The starting design is a 63-residue minibinder with two helices joined by a loop, set against a globin domain-containing protein from Lichtheimia.

Target sequence: MSTTSVDLLRRKKFTRTTSSPKQPTDEQIELVRSSWERVSELRQESDSAAISPAHAFGLAFYDALFALEPETRLLFNNIFPQARALTGMISCLTRAPAAVTAATTVQQLQQLGSRHAQYNVHPDHLALVGPAFVSALKQRLGTEYTPDIGDAWLSAHAFAAHHMRIGLVTQLAWDGRGHHSTSATCTIQ

Starting binder sequence: MSEERKRRLRRLARKLIKQFTVFFISFAYFFSEEEFPEYFKEADKYLDKLIKNIEKNLKKILK

The predicted pose of the binder on its target:
Amino acid sequence: MSTTSVDLLRRKKFTRTTSSPKQPTDEQIELVRSSWERVSELRQESDSAAISPAHAFGLAFYDALFALEPETRLLFNNIFPQARALTGMISCLTRAPAAVTAATTVQQLQQLGSRHAQYNVHPDHLALVGPAFVSALKQRLGTEYTPDIGDAWLSAHAFAAHHMRIGLVTQLAWDGRGHHSTSATCTIQ
Amino acid sequence: MSEERKRRLRRLARKLIKQFTVFFISFAYFFSEEEFPEYFKEADKYLDKLIKNIEKNLKKILK
Repeated sequence: MSTTSVDLLRRKKFTRTTSSPKQPTDEQIELVRSSWERVSELRQESDSAAISPAHAFGLAFYDALFALEPETRLLFNNIFPQARALTGMISCLTRAPAAVTAATTVQQLQQLGSRHAQYNVHPDHLALVGPAFVSALKQRLGTEYTPDIGDAWLSAHAFAAHHMRIGLVTQLAWDGRGHHSTSATCTIQ
Repeated sequence: MSEERKRRLRRLARKLIKQFTVFFISFAYFFSEEEFPEYFKEADKYLDKLIKNIEKNLKKILK
């Protein structure tokens, strides 16, 4: 028995099926928007009257992050204003008019990735922030949480991060090929 | 603190900075980039502040 066709197909699969995440569906994009609206509205009995439900989500996010990796707490001295800023930004972004949000194209994501080359985007880069975000969604939505909501939030990120990384890698290769002097390396920094 | 722990804390800080960056920028993109570039500018400001705060606290810990 030779190792030819089965091994070749298996090697092809490993090489090619570490494949792109699928673009999130319109339904998933709407789940992100609608679940955030609910997070912004749902008050729990334990909530401080002085804190909005959205701000409480931000505090829940940092609590989940610190539970997943306790040493991350050392990197923050006061999460209260950062939690408010995080949730304020999410609220502003999810209120953008749907009629003017053009369908995201692969090319636009790749251009965004090349503009942010200094961050070196990689698909593995959600191992703490992703689970912490989903944990905060579960906590704040309670019985309204479904796995579809968590999947929608992570799917949007996985698709975007993948194509932003292609843009980054393409830009670094063009910079390296377009010159072999020290001035071309400045665009990487 | 030990040199091993210092190296681990530096790796953790870089890992966290990258994850915040990717999560916020990727999330903002699906809602606003082409039509509302001011939201991307605001996200970059928050990210810069977050990154600087993490780096400042890391320097304090490793001192």

The first helix carries most of the interface. Binder Arg5 and Arg8 form salt bridges with target Glu71, while binder Phe20, Phe23, Phe24 and Phe27 meet a largely hydrophobic surface. The second helix adds contacts around target Leu75 and Met89. All structures and binding changes are model predictions, not observations. Each mutant is compared with the parent sequence, the best binder up to that point, and substitutions carry forward only where stated.

## Mutant 1

For serine 26 to isoleucine, predicted affinity stays about level. The larger side chain keeps target His157 and also reaches Ala156, suggesting spare room that brings little reward when filled.

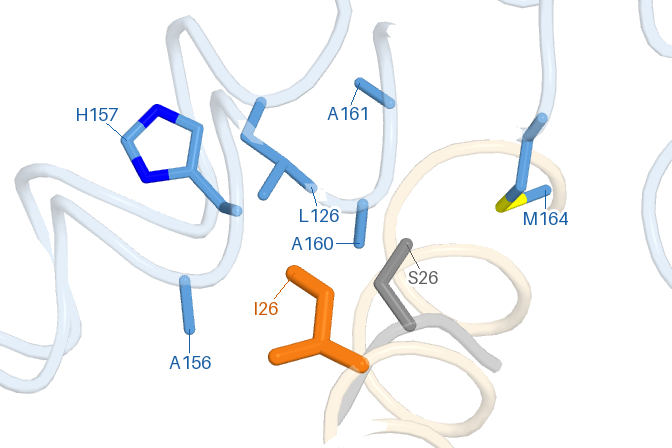
Serine 26 to isoleucine near target Ala156 and His157, with the old side chain gray, the new one orange and target residues blue. In every panel, a dashed line is a polar contact in that particular model; the discussion ignores those that don't recur across predictions.

## Mutant 2

When the binder carries leucine 12 to serine and tyrosine 46 to alanine, predicted affinity falls. Binder Ser12 trades packing against target Glu69, Glu71, Thr72 and Leu75 for a hydrogen bond to Glu69. Binder Ala46 keeps target Met89 but loses Ala85. Either truncation could cost buried surface.

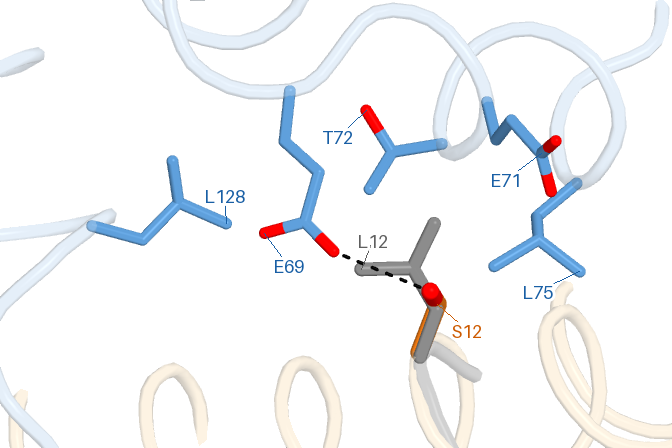
Leucine 12 to serine near target Glu69, Glu71, Thr72 and Leu75.

## Mutant 3

Together, glutamine 19 to tyrosine, glutamate 34 to glutamine and tyrosine 39 to leucine weaken predicted affinity. Binder Tyr19 loses the hydrogen bonds to the backbone of target Leu128 and Val129, a plausible cost. Position 39 shifts from target Cys92 and Leu93 to Arg95 and Ala96, while position 34 remains peripheral.

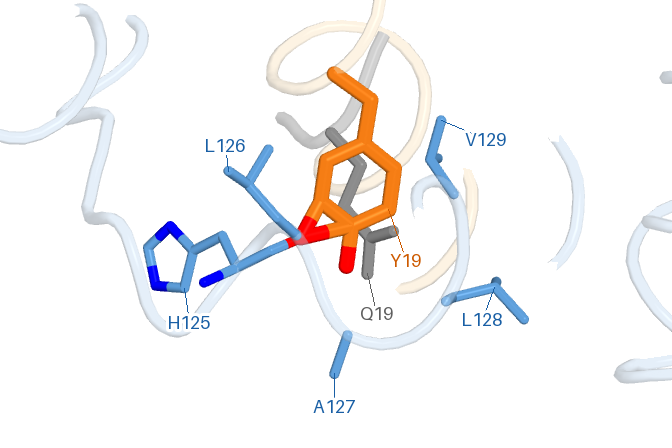
Glutamine 19 to tyrosine beside target His125 through Val129.

## Mutant 4

With serine 26 to threonine, phenylalanine 36 to isoleucine and tyrosine 39 to tryptophan, the binder is expected to bind more loosely. Binder Ile36 loses the ring's contacts with target Ala96 and Pro97. Binder Trp39 exchanges target Leu93 for Ala96, and binder Thr26 adds target Ala160.

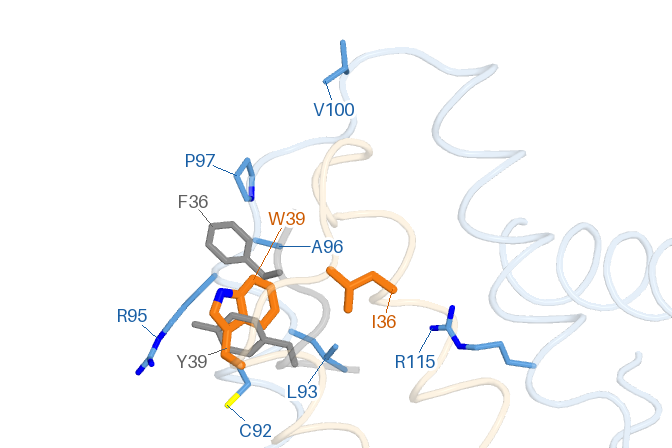
Tyrosine 39 to tryptophan and phenylalanine 36 to isoleucine near target Cys92, Leu93, Ala96 and Pro97.

## Mutant 5

Upon substituting alanine 13 to tyrosine, phenylalanine 27 to methionine and serine 32 to methionine, the complex is predicted to form far less readily. Despite its size, binder Tyr13 only grazes target Leu75. Binder Met27 gives up target Ile90 and Leu93, though binder Met32 reaches Leu93 and Ala96. Losing the aromatic ring at position 27 may contribute.

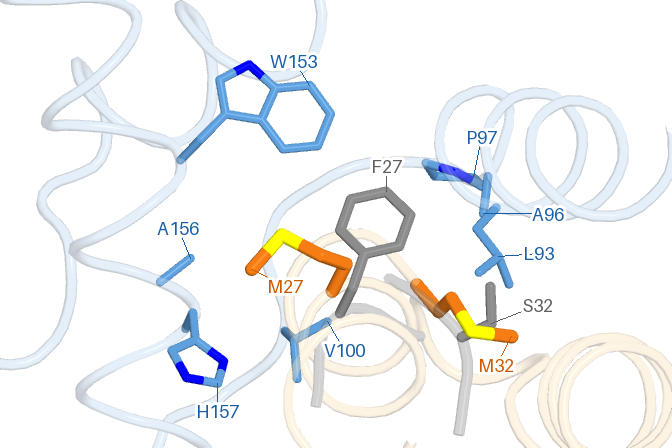
Phenylalanine 27 to methionine and serine 32 to methionine near target Leu93, Ala96, Trp153 and His157.

## Mutant 6

Serine 26 to threonine alone is a neutral change in predicted binding. It keeps target His157 and adds Ala160. This tolerance suggests that mutant 4 suffers from its substitutions at positions 36 and 39.

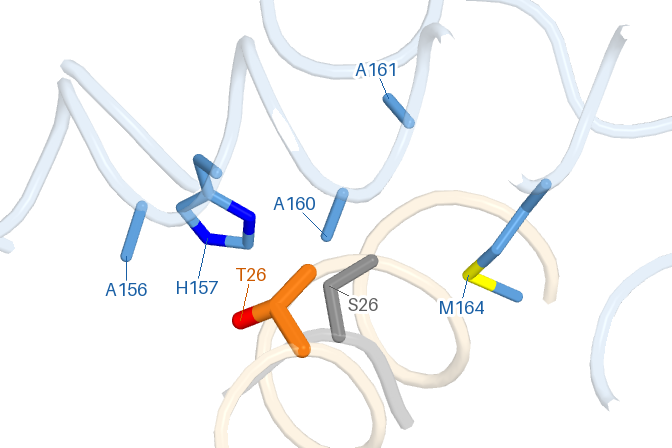
Serine 26 to threonine near target His157 and Ala160.

## Mutant 7

For glutamine 19 to glutamate with tyrosine 46 to phenylalanine, predicted affinity rises. Binder Glu19 hydrogen-bonds to the backbone of target Ala127 as well as Leu128 and Val129, consistent with a carboxylate accepting bonds from backbone amides. Binder Phe46, lacking the hydroxyl, adds target Leu86 to Ala85 and Met89. Either could explain the gain, and both enter the parent sequence.

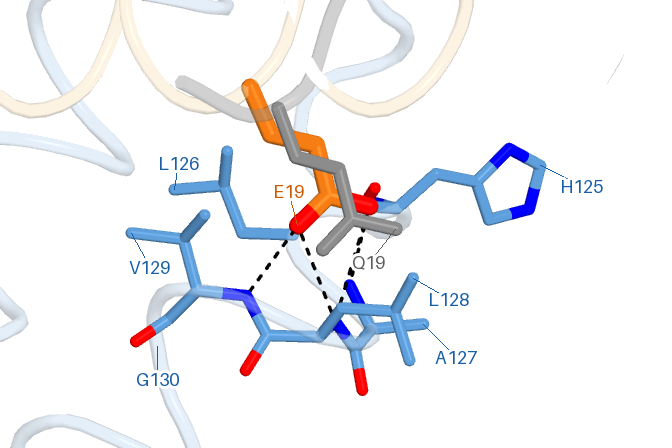
Glutamine 19 to glutamate beside target Ala127, Leu128 and Val129.

## Mutant 8

When the binder carries phenylalanine 30 to leucine, predicted affinity holds roughly steady. Leucine keeps target Pro24 and Ala156, gains Ile29, and loses Gln23, Val100 and Phe159. A smaller hydrophobic group apparently suffices.

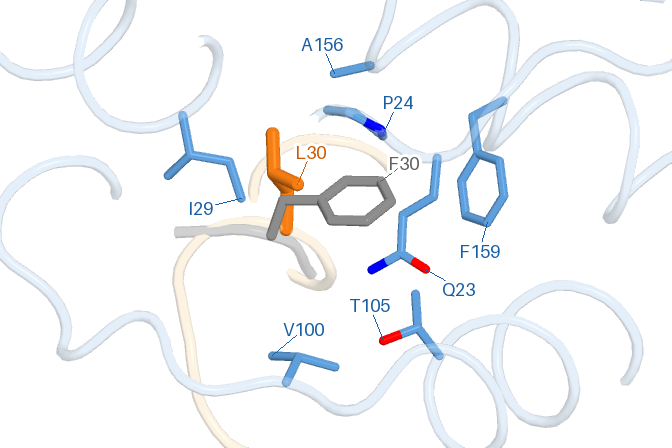
Phenylalanine 30 to leucine near target Pro24, Ile29, Ala156 and Phe159.

## Mutant 9

Serine 32 to leucine weakens predicted affinity. The serine only skims the target, whereas leucine packs against target Leu93 and neighboring binder Phe31 loses that contact. Bulk here may compete with existing packing, which would also fit the methionine in mutant 5.

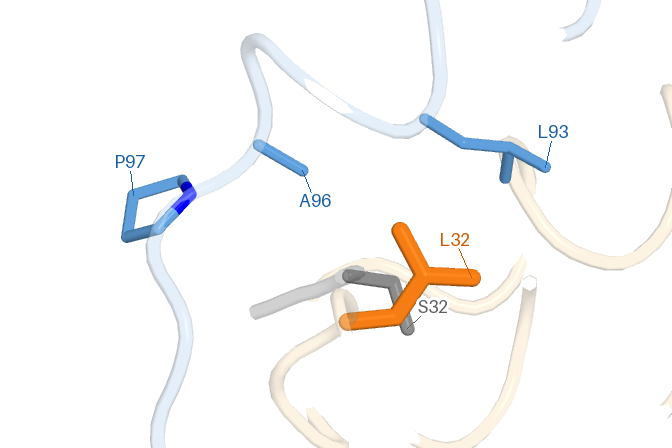
Serine 32 to leucine near target Leu93, Ala96 and Pro97.

## Mutant 10

With phenylalanine 23 to histidine and phenylalanine 46 to histidine, binding is expected to be looser. Binder His23 hydrogen-bonds to target His157 and the Gly130 backbone but loses Phe133. Binder His46 retains only target Ala85. The new bonds probably cannot offset polar rings in hydrophobic surroundings.

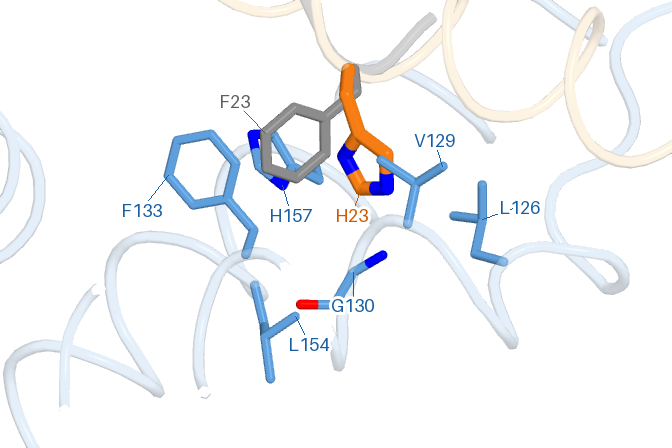
Phenylalanine 23 to histidine near target Val129, Gly130, Phe133 and His157.

## Mutant 11

Upon substituting glutamate 33 to glycine, the complex is predicted to form more readily. This loop position loses a backbone hydrogen bond with target Pro97 and now just brushes Ala99, so its contacts do not explain the gain. Glycine may allow a more comfortable turn. It joins the parent sequence.

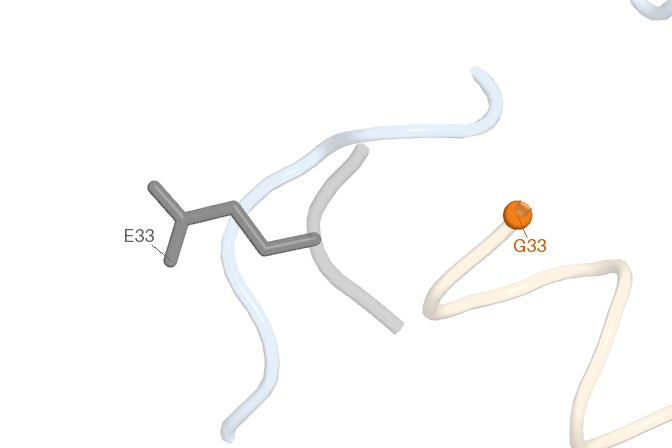
Glutamate 33 to glycine, with the old binder laid onto the new pose and no target residue close enough to draw.

## Mutant 12

Combining lysine 18 to arginine, threonine 21 to serine and phenylalanine 31 to leucine is an improvement in predicted binding. Binder Arg18 trades a hydrogen bond to the target Asn120 backbone for packing on His122, and binder Ser21 stays against target Tyr119. Binder Leu31 keeps target Arg33, Leu93 and Thr94, drops Val32, and hydrogen-bonds to Arg33 through its own backbone. Their contributions cannot be separated, and all three carry forward.

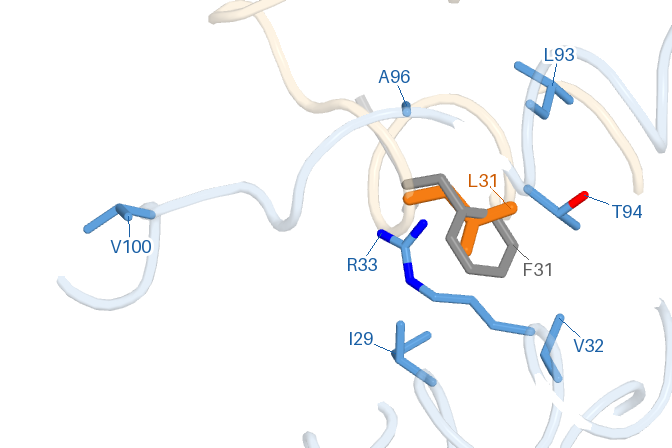
Phenylalanine 31 to leucine near target Val32, Arg33, Leu93 and Thr94.

## Mutant 13

For arginine 5 to tryptophan with isoleucine 61 to valine, predicted affinity falls. Binder Trp5 replaces the salt bridge to target Glu71 with a hydrogen bond and packing on Leu74, while the shorter binder Val61 scarcely reaches that leucine. Lost charge pairing or reach could be responsible.

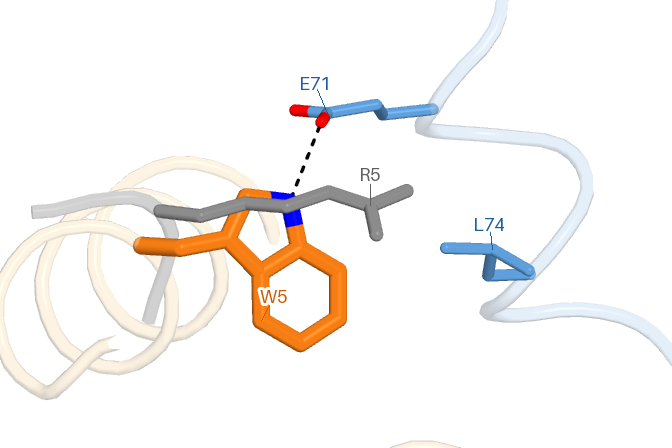
Arginine 5 to tryptophan near target Glu71 and Leu74.

## Mutant 14

When the binder carries phenylalanine 20 to tyrosine and isoleucine 54 to lysine, predicted affinity falls sharply. Binder Tyr20 hydrogen-bonds to target Tyr62 but loses Leu65 and Phe76. Binder Lys54 still lies against target Leu75 and Phe76. Both bring polar groups to a nonpolar patch, where shedding water is probably costly.

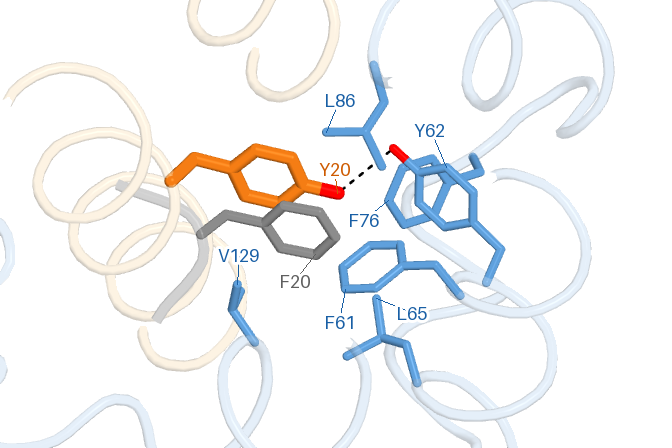
Phenylalanine 20 to tyrosine among target Phe61, Tyr62, Leu65, Phe76 and Val129.

## Mutant 15

Together, arginine 14 to isoleucine, isoleucine 25 to glutamine and phenylalanine 46 to methionine weaken predicted affinity. Binder Ile14 gains target Ile188, but binder Gln25 sets a polar amide against target Leu112. Binder Met46 touches target Gly88 and Met89, leaving Ala85 and Leu86. The latter two substitutions may erode hydrophobic packing.

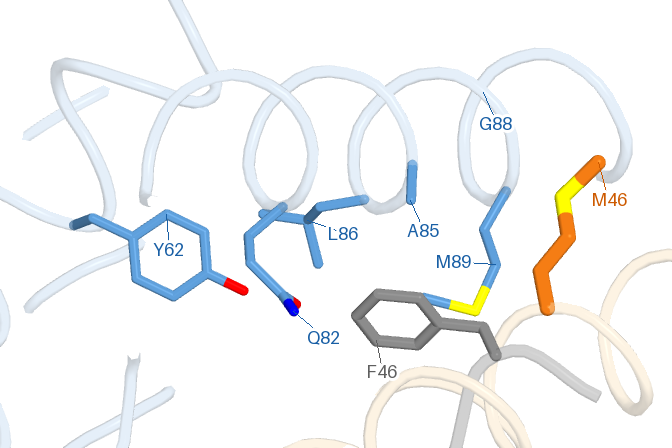
Phenylalanine 46 to methionine near target Ala85, Leu86, Gly88 and Met89.

## Mutant 16

With valine 22 to isoleucine, tyrosine 39 to histidine and phenylalanine 46 to tyrosine, binding is expected to be far looser. Binder Ile22 exchanges target Val121 for Pro123 and Met164. Binder His39 gains target Leu93 but loses Arg95, Ala96 and Pro97. Binder Tyr46 keeps the same partners while restoring a hydroxyl. The contacts do not fully explain so large a drop.

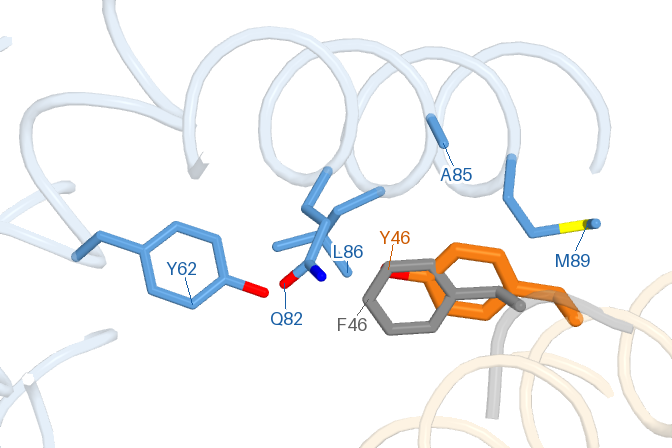
Phenylalanine 46 to tyrosine near target Ala85, Leu86 and Met89.

## Mutant 17

Upon substituting glycine 33 to leucine and phenylalanine 36 to leucine, the complex is predicted to form less readily. Binder Leu33 hardly contacts target Thr105, and binder Leu36 loses target Pro97. The loop may miss glycine's flexibility, the ring's packing, or both.

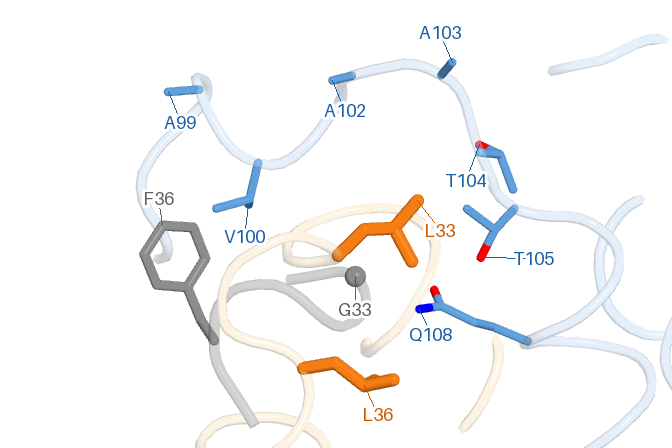
Glycine 33 to leucine and phenylalanine 36 to leucine near target Ala99, Val100 and Thr105.

## Final design and target preferences

The best design is mutant 12, which retains the substitutions of mutants 7 and 11. It is predicted to bind far better than the starting design, with a confidently modelled interface.

Final binder sequence: MSEERKRRLRRLARKLIREFSVFFISFAYFLSGEEFPEYFKEADKFLDKLIKNIEKNLKKILK

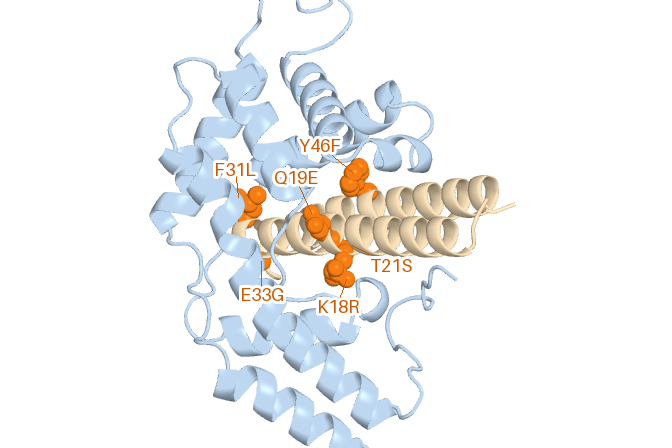
The final complex, with the target pale blue, the binder pale orange and side chains that differ from the start as orange spheres.

The predictions favor a hydrophobic core, although most evidence comes from combined substitutions. Binder Phe20 meets target Phe61, Leu65 and Phe76; binder Phe23 and Phe27 meet target Trp153; and binder Phe46 covers target Ala85, Leu86 and Met89. Aliphatic side chains suit binder positions 12, 25 and 54, while binder Phe36 and Tyr39 supply rings near target Pro97.

Favored polar contacts are specific: glutamate at binder position 19 for the backbone of target Ala127 through Val129, and arginines at binder positions 5 and 8 for target Glu71. Near the loop, the predictions favor small binder residues, serine at 32 and glycine at 33, with leucine at 31 accompanying a gain. Binder position 26 tolerates threonine or isoleucine, and position 30 tolerates leucine, without clear benefit. The predictions disfavor added bulk at position 32, loss of the ring at 36, and polar groups in the hydrophobic core, even where they form new hydrogen bonds.